Side-chain replacements in a nanobody against thiosulfate sulfurtransferase

The target is thiosulfate sulfurtransferase from Halalkalibacter wakoensis.

Target sequence: MIGEKDIVIFDVRSPEEYKGEKILAKRGGHIPSAVNLEWNRVLEKEIPIYKPAEEIDLLLKKAGVTRDKRVVVYCHKAMRASHMYVTLRLMGFENLTVYEGSWIEWGNDPHTPVTNPS

Starting nanobody, numbered sequentially along the chain: QVQLVESGGGLAKPGGSLRLSCVATGTITQILIMGWYRQAPGKDRELVAEINLYGRIKYADSVKGRFTISRDDAKNAVYLQMSDLKSEDTAVYYCNILILIEEGGGLPPYAYWGQGTRVTVSS

Predicted structure:
Amino acid sequence: MIGEKDIVIFDVRSPEEYKGEKILAKRGGHIPSAVNLEWNRVLEKEIPIYKPAEEIDLLLKKAGVTRDKRVVVYCHKAMRASHMYVTLRLMGFENLTVYEGSWIEWGNDPHTPVTNPS
Amino acid sequence: QVQLVESGGGLAKPGGSLRLSCVATGTITQILIMGWYRQAPGKDRELVAEINLYGRIKYADSVKGRFTISRDDAKNAVYLQMSDLKSEDTAVYYCNILILIEEGGGLPPYAYWGQGTRVTVSS
């Protein structure tokens, strides 16, 4: 899956977690080739309702998340990823999976590959 | 505390029309998906139509071109206009909604079901 051209690994944690600046497992960083958009960027700030579809589409496209790919979503413990899964369903994405193990599994396994920009 | 009130079911002849309505009441932050499912005797419940907050609609193949779903967010209502009814449309129709509730920060969304309204199509 990592690096496959038809698959997007989608990290919905904070930018600080993704960059390895905030470390919540034994290792920091992200799954190699993962793209990042924090889960709540699709919600309005004052009243947390969904943003307009056009705005969400722009956010997803800029992150590299497109409907022609299989999207595998993860976060730290899968809760934030479940919200993004629902968001993607609302936006008409069909080929979706949540990696339930998420970063708490991946980052704590010494044998999994990690990208740590920090 | 969300309640769904369904109406519009009943008896129709083949080729006839019925309009189902479902109104949601209670504390609701945002309704994400509204839809109709049906269950015929001896069969599993199946999706008939759904419409989400952005207007994306899905129809079962068996009802495409005959049924139209719509929603009115000001009234928290969803409608199913059924036209060209056939005997195989006979079923109990259930309203279903997926909503965000403020108290959970929107996680997870909650699903609510109506009690069902019976539609009978017979000559």

Every structure and every effect on binding described here is computed rather than measured.

The first design has tyrosine in place of the nanobody's Glu102, a CDR3 residue with no lasting target contact. Predicted affinity rises. The tyrosine lies against the target's Pro48 and hydrogen-bonds to its backbone, probably giving the loop a new foothold. This becomes the best design so far.

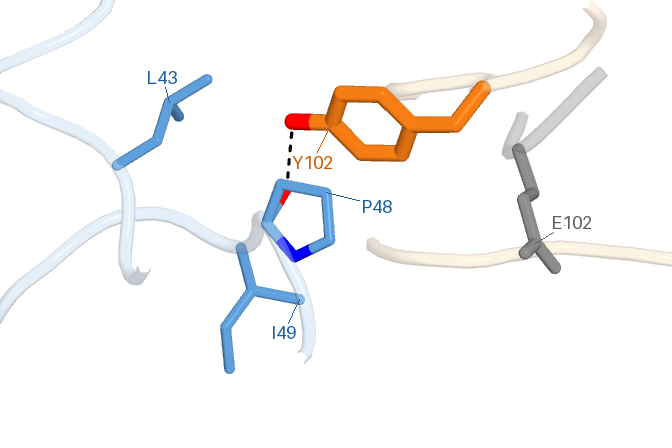
Tyrosine in place of Glu102 near Leu43, Pro48 and Ile49, with the old side chain gray, the new one orange and these target residues blue. These views use one predicted model apiece and draw its polar contacts as dashes; only those that persist from model to model count as bonds in the text.

The next design adds glutamate in place of Ile33, which touches the target's Leu90, and valine in place of Tyr54, which meets its Pro52, Ala53 and Met91 and hydrogen-bonds to the Lys51 backbone. The result is a large predicted loss, and neither replacement is kept. Glu33 retains Leu90 and forms a salt bridge with the target's Arg89, but Val54 only grazes Ala53. The missing ring is a plausible cause, although the two effects are not separated.

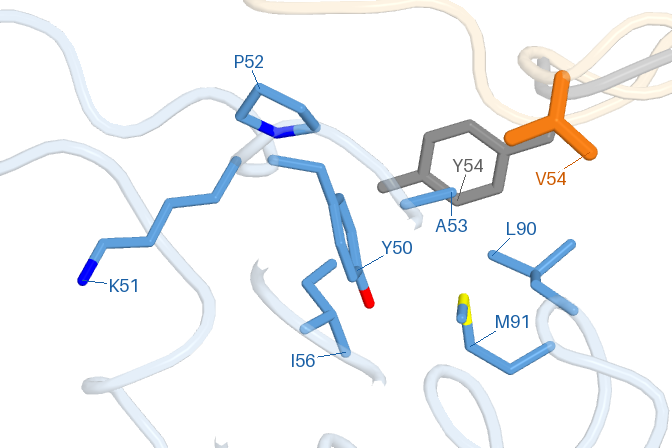
Valine in place of Tyr54, with target residues including Pro52, Ala53 and Met91.

Another design combines glutamate in place of Tyr54, glutamine in place of Lys58, phenylalanine in place of Leu107 and aspartate in place of Pro109. Lys58 sits near the target's like-charged Arg89, Leu107 touches its Trp39, Arg80 and His83, and Pro109 its Val86. Predicted affinity falls sharply, and the set is dropped. No reliable bound arrangement emerges, so contacts cannot explain the loss, though two acids at largely nonpolar sites may contribute.

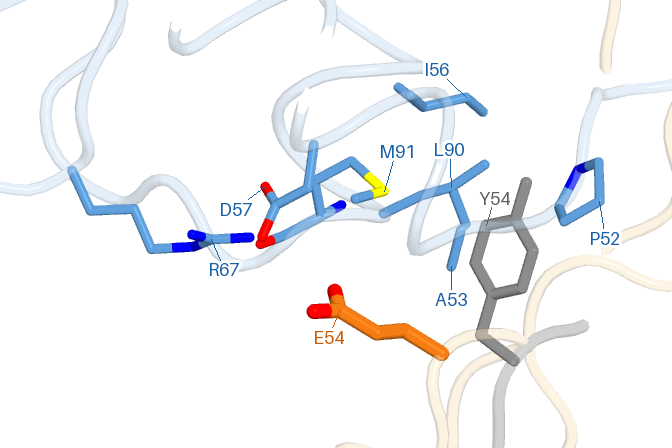
Glutamate in place of Tyr54, with target residues including Pro52, Ala53 and Met91.

Phenylalanine is then tried in place of both Leu100, which touches the target's Tyr50, and Leu107, beside its Trp39, Arg80 and His83. The pair is computed to be favorable. On the target, Phe100 reaches Tyr50, His83 and Val86, and Phe107 meets Trp39, Met79 and Arg80. The nanobody's Tyr102 gains contact with Trp39 and His83, including a hydrogen bond to the histidine, while Pro109 eases away from Val86. The broader rings seem to fill this partly aromatic surface better. Both join Tyr102 in the best design so far.

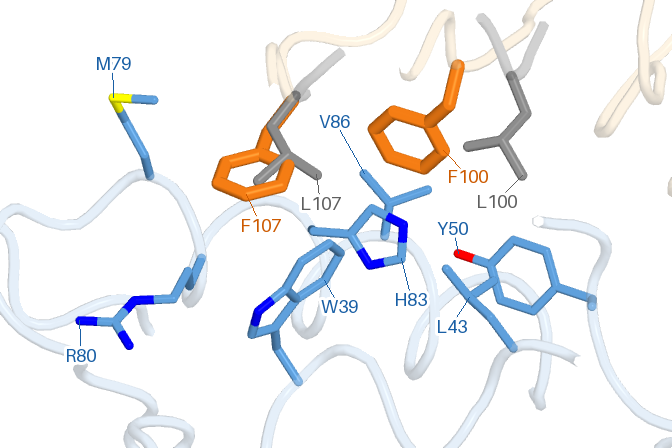
Phenylalanine in place of Leu100 and Leu107, with the target's Trp39, Tyr50, Met79, Arg80 and His83.

Tyrosine in place of Phe100 and valine in place of Phe107 alter the rings facing the target's Tyr50 and Trp39, respectively. There is a predicted loss, so the phenylalanines stay. Val107 has no steady partner. Tyr100 hydrogen-bonds to the target's His83, while the nanobody's Tyr102 loses both His83 and Trp39. Valine may be too short, and the new hydroxyl may compete for the histidine.

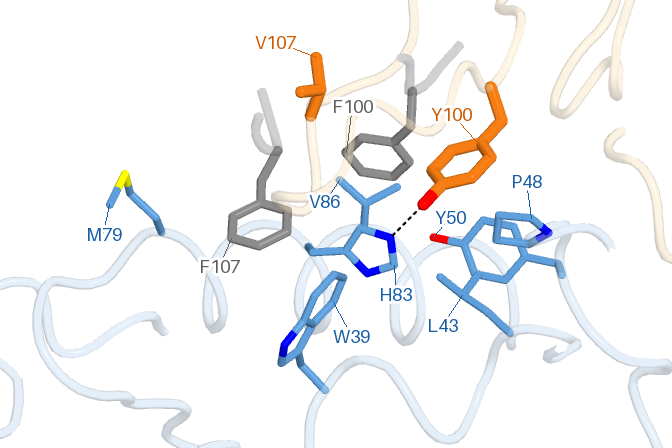
Tyrosine in place of Phe100 and valine in place of Phe107, with the target's Trp39, Tyr50 and His83.

A further design has arginine in place of both Gln30 and Lys58, and isoleucine in place of both Tyr54 and Phe107. Besides the two rings, it removes a glutamine that touches the target's Ile49 and Tyr50 and hydrogen-bonds to the latter's backbone. The combination is computed to be strongly unfavorable and is set aside. The modelled complex is too uncertain to trace the loss to any contact.

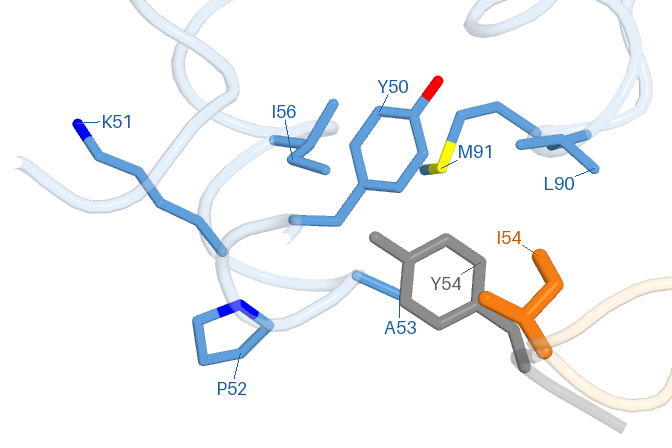
Isoleucine in place of Tyr54, with the target's Lys51, Pro52, Ala53 and Met91.

Next come serine in place of Thr29, aspartate in place of Tyr54, and arginine in place of both Phe100 and Tyr102. Thr29 only brushes the target's Ile47 to Ile49, whereas the three rings cover its surface around Ala53, Tyr50 and His83. Predicted affinity falls steeply, and nothing is carried forward. The nanobody cannot be placed with confidence, so a penalty for exchanging rings for charges remains a conjecture.

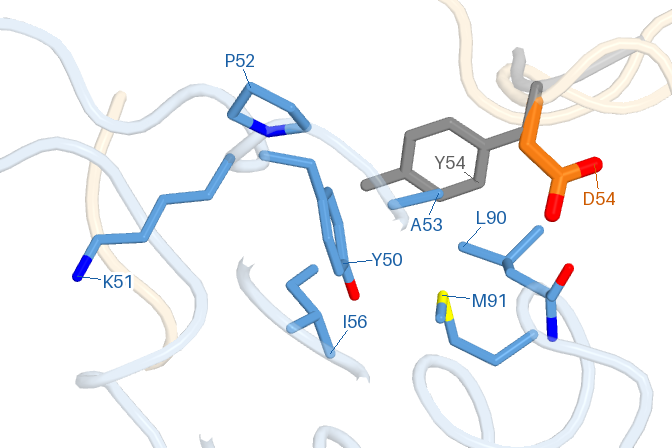
Aspartate in place of Tyr54, laid onto the earlier design's pose, with the target's Pro52, Ala53 and Met91.

Leucine in place of Pro109 changes a residue that now just skims the target's Val86. This is computed to be unfavorable, and the best design so far stands. Leu109 rests against Val86, but the nanobody's Phe100 loses Tyr50, His83 and Val86 on the target. The leucine apparently makes its contact at the expense of a more useful neighbor.

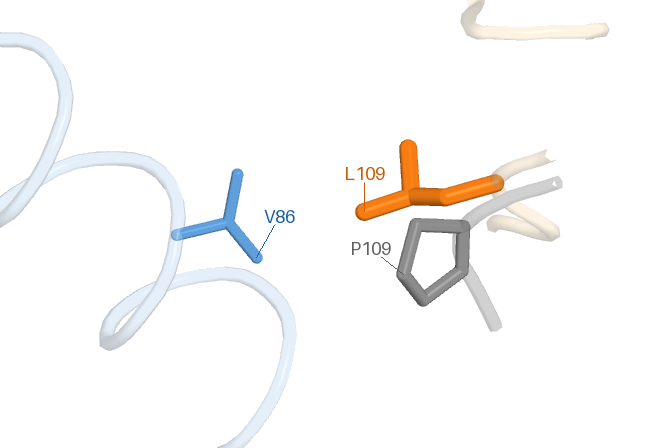
Leucine in place of Pro109, with the target's Val86.

Glutamine in place of Tyr54 alters only the residue that meets the target's Lys51 to Ala53 and Met91. A large predicted loss follows, so tyrosine stays. Gln54 still touches Ala53 and Met91 but lacks Pro52 and the backbone hydrogen bond, and the nanobody's Phe100 parts from the target's Tyr50. A flexible polar chain probably covers this nonpolar patch poorly.

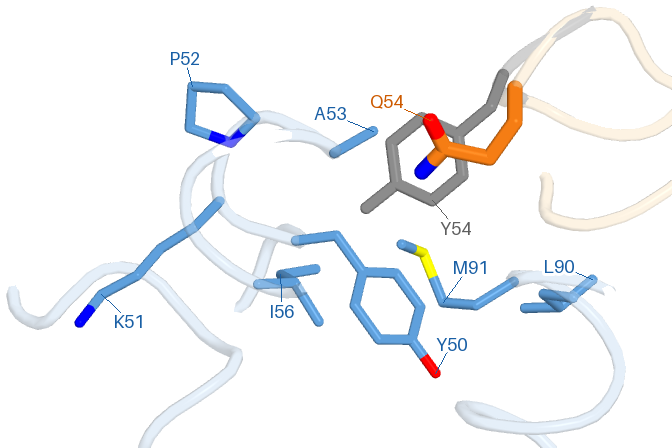
Glutamine in place of Tyr54, with the target's Lys51, Pro52, Ala53 and Met91.

Phenylalanine in place of Tyr54 offers the same patch a ring without a hydroxyl. Predicted affinity is essentially unchanged, and tyrosine is retained. Phe54 lacks the hydrogen bond but contacts the target's Tyr50, Ala53, Ile56, Leu90 and Met91. Set beside the glutamine result, this suggests that the ring matters more than the bond.

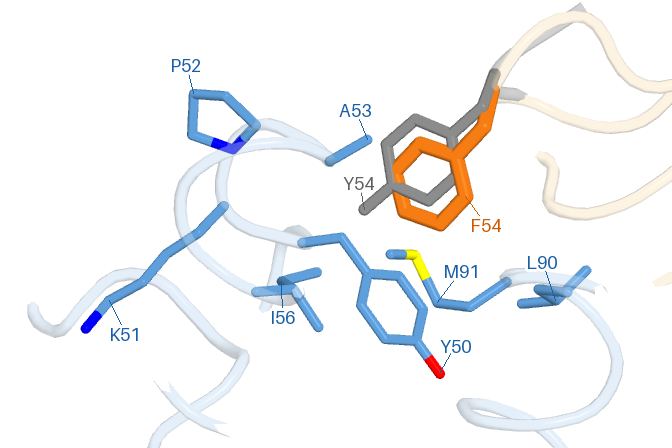
Phenylalanine in place of Tyr54, with the target's Tyr50, Ala53, Ile56, Leu90 and Met91.

Arginine in place of Gly104 changes a CDR3 position with no stable target contact. The replacement is computed to be neutral and is not adopted. Arginine finds no partner either, which likely explains the indifference.

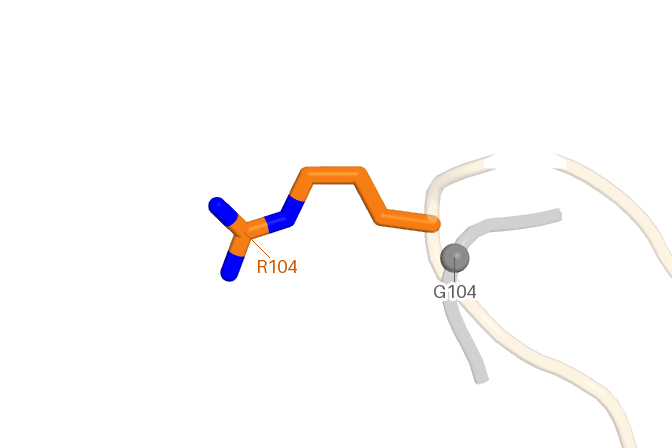
Arginine in place of Gly104, with no target residue close enough to draw.

Isoleucine in place of Leu53 reshapes a side chain lying against the target's Tyr50 and Leu90. Predicted affinity holds about level, and leucine stays. Ile53 keeps only Tyr50, while the nanobody's Tyr54 picks up Leu90, perhaps in compensation.

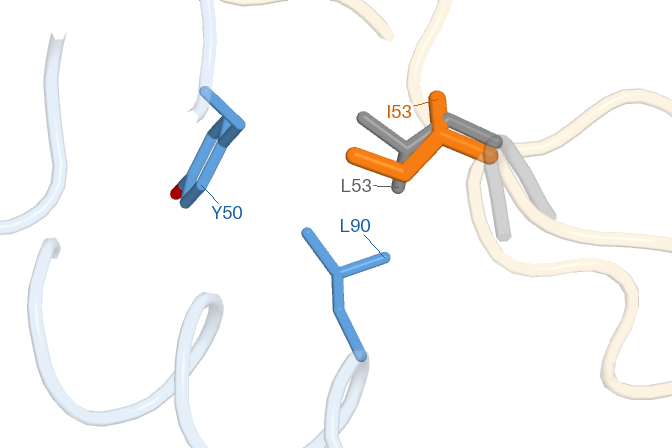
Isoleucine in place of Leu53, with the target's Tyr50 and Leu90.

Arginine in place of Tyr102 is paired with tyrosine in place of Phe107. On the target, Tyr102 touches Trp39, Leu43, Pro48 and His83, and Phe107 touches Trp39, Met79 and Arg80. The predicted loss is large, and both replacements are discarded. Arg102 makes no lasting contact, Tyr107 shifts to Pro48, and the nanobody's Tyr54 loses the target's Pro52. Leaving the surface around Trp39 without either ring is the likely cost.

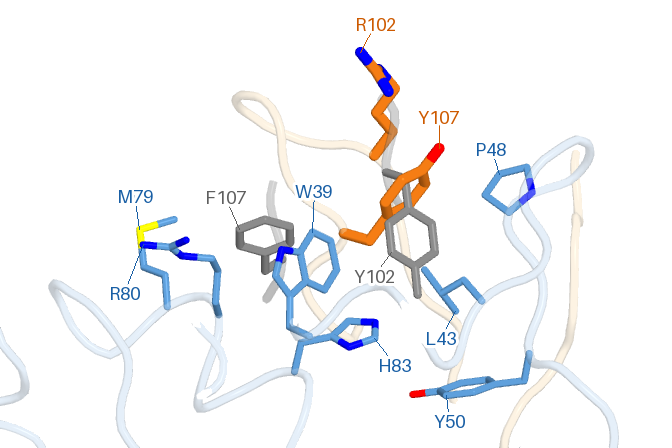
Arginine in place of Tyr102 and tyrosine in place of Phe107, with the target's Trp39, Pro48 and His83.

Another design puts threonine in place of Leu32, phenylalanine in place of Leu53, and serine in place of both Tyr102 and Phe107. The leucines touch the target's Tyr50 and Leu90, and the rings share its Trp39. This is computed to be highly unfavorable and goes no further. Thr32 and Phe53 keep their partners, but the serines scarcely reach the target, and Phe100 loses the target's Val86. The contacts point to the shortened CDR3 side chains, without isolating them.

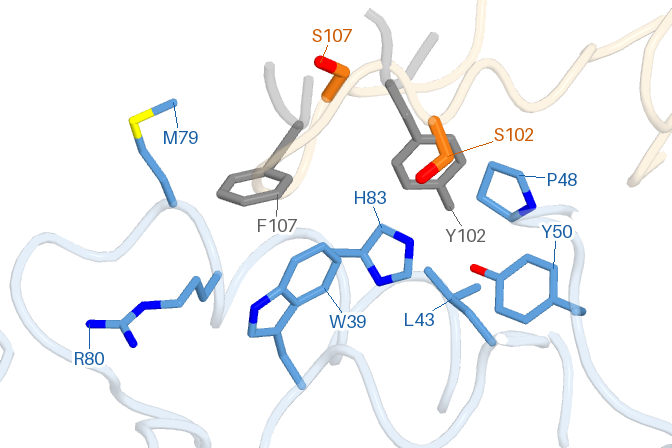
Serine in place of Tyr102 and Phe107, with the target's Trp39, Leu43, Pro48 and His83.

Glutamate in place of Ile33 and phenylalanine in place of Tyr54 now accompany leucine in place of Arg56 and tyrosine in place of Phe100. The old residues' target partners include Leu90, Ala53, Gly92 and Tyr50, respectively. Predicted affinity falls, leaving the best design so far unchanged. Glu33 again pairs with the target's Arg89 and Phe54 covers its patch, but Leu56 makes only glancing contact. Tyr100 hydrogen-bonds to the target's His83, while Tyr102 loses that bond and the target's Trp39 and Leu43, again suggesting competition between the tyrosines.

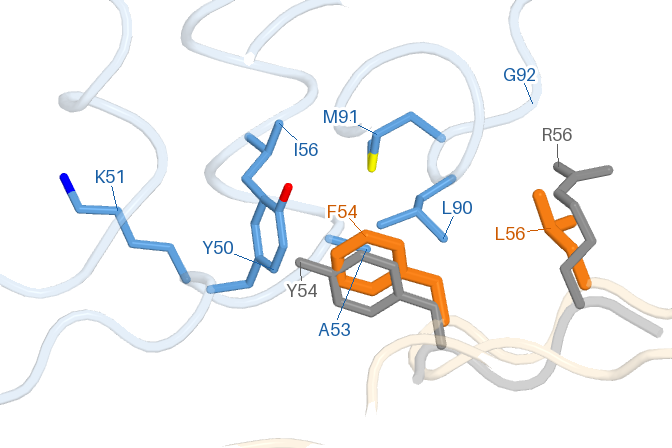
Phenylalanine in place of Tyr54 and leucine in place of Arg56, with the target's Ala53, Leu90, Met91 and Gly92.

Phenylalanine in place of Tyr54 is also tried with arginine in place of Asn52, which touches the target's Leu90 and hydrogen-bonds to its backbone. The pair brings a predicted loss and is dropped. Arg52 lacks that bond and lies near the target's Arg89, and the nanobody's Leu53 loses Leu90. Since Phe54 alone is about neutral, arginine is the probable cause, through repulsion or the lost bond.

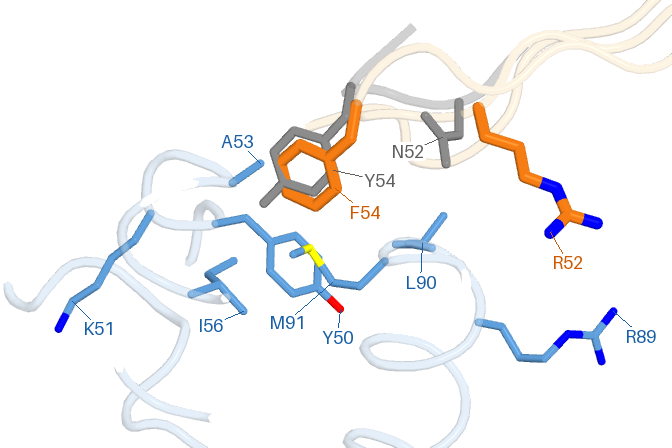
Arginine in place of Asn52 and phenylalanine in place of Tyr54, with the target's Arg89, Leu90 and Met91.

The next design has methionine in place of both Leu98 and Ile99, glycine in place of Pro108 and leucine in place of Pro109. Pro109 skims the target's Val86, and the others have no steady contact. There is a predicted gain, and all four are kept. The contacts do not explain it, as Leu109 also just skims Val86 and the rest remain without partners. Because Leu109 alone is computed to be unfavorable, its companions may change how the loop accommodates it.

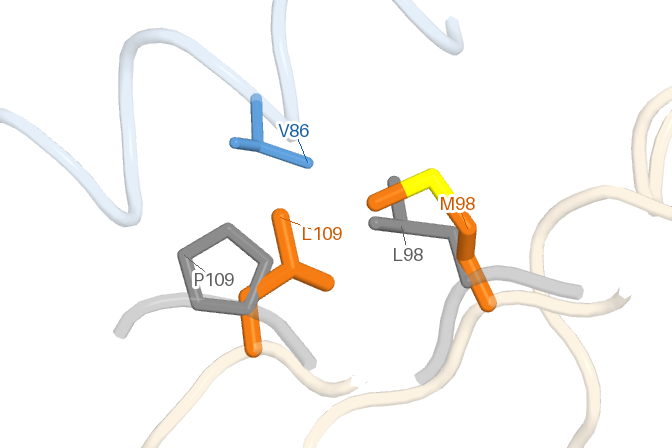
Leucine in place of Pro109 and methionine in place of Leu98, with the target's Val86.

This design is the best overall, with a confidently modelled interface and a large predicted gain over the start. It carries Met98, Met99, Phe100, Tyr102, Phe107, Gly108 and Leu109.

Final nanobody: QVQLVESGGGLAKPGGSLRLSCVATGTITQILIMGWYRQAPGKDRELVAEINLYGRIKYADSVKGRFTISRDDAKNAVYLQMSDLKSEDTAVYYCNIMMFIYEGGGFGLYAYWGQGTRVTVSS

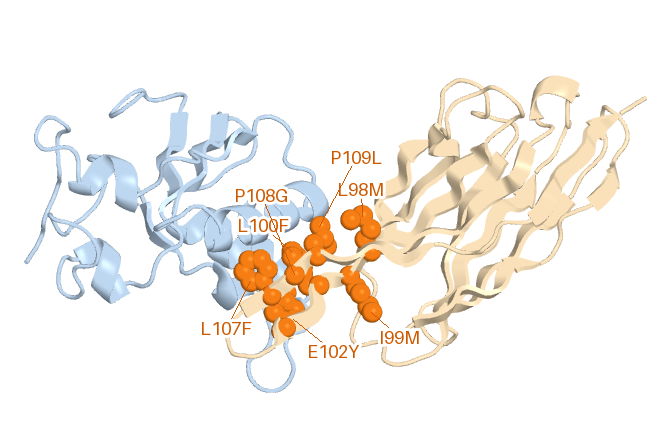
The final complex, with the target pale blue, the nanobody pale orange and side chains that differ from the start as orange spheres.

The predictions favor a nanobody that covers two neighboring target patches with nonpolar and aromatic side chains. Around the target's Tyr50, Ala53, Leu90 and Met91, position 54 needs a ring, either tyrosine or phenylalanine. The nanobody's Leu32, Ile33 and Leu53 (or isoleucine at 53) add nonpolar contact, and Gln30 and Asn52 supply hydrogen bonds to the target backbone. Around the target's Trp39, Pro48 and His83, the favored arrangement is Phe100, Tyr102 and Phe107 together, with Tyr102 bonding to the histidine.

The predictions disfavor glutamine at 54, arginine at 52 and leucine at 109 on its own. Judging from combined replacements, they also disfavor aliphatic or acidic residues at 54, small side chains at 102 and 107, arginine at 102 and a competing hydroxyl at 100. A salt bridge to the target's Arg89 rescues neither design that forms it, so keeping the aromatic contacts intact appears to matter more than adding a charge pair.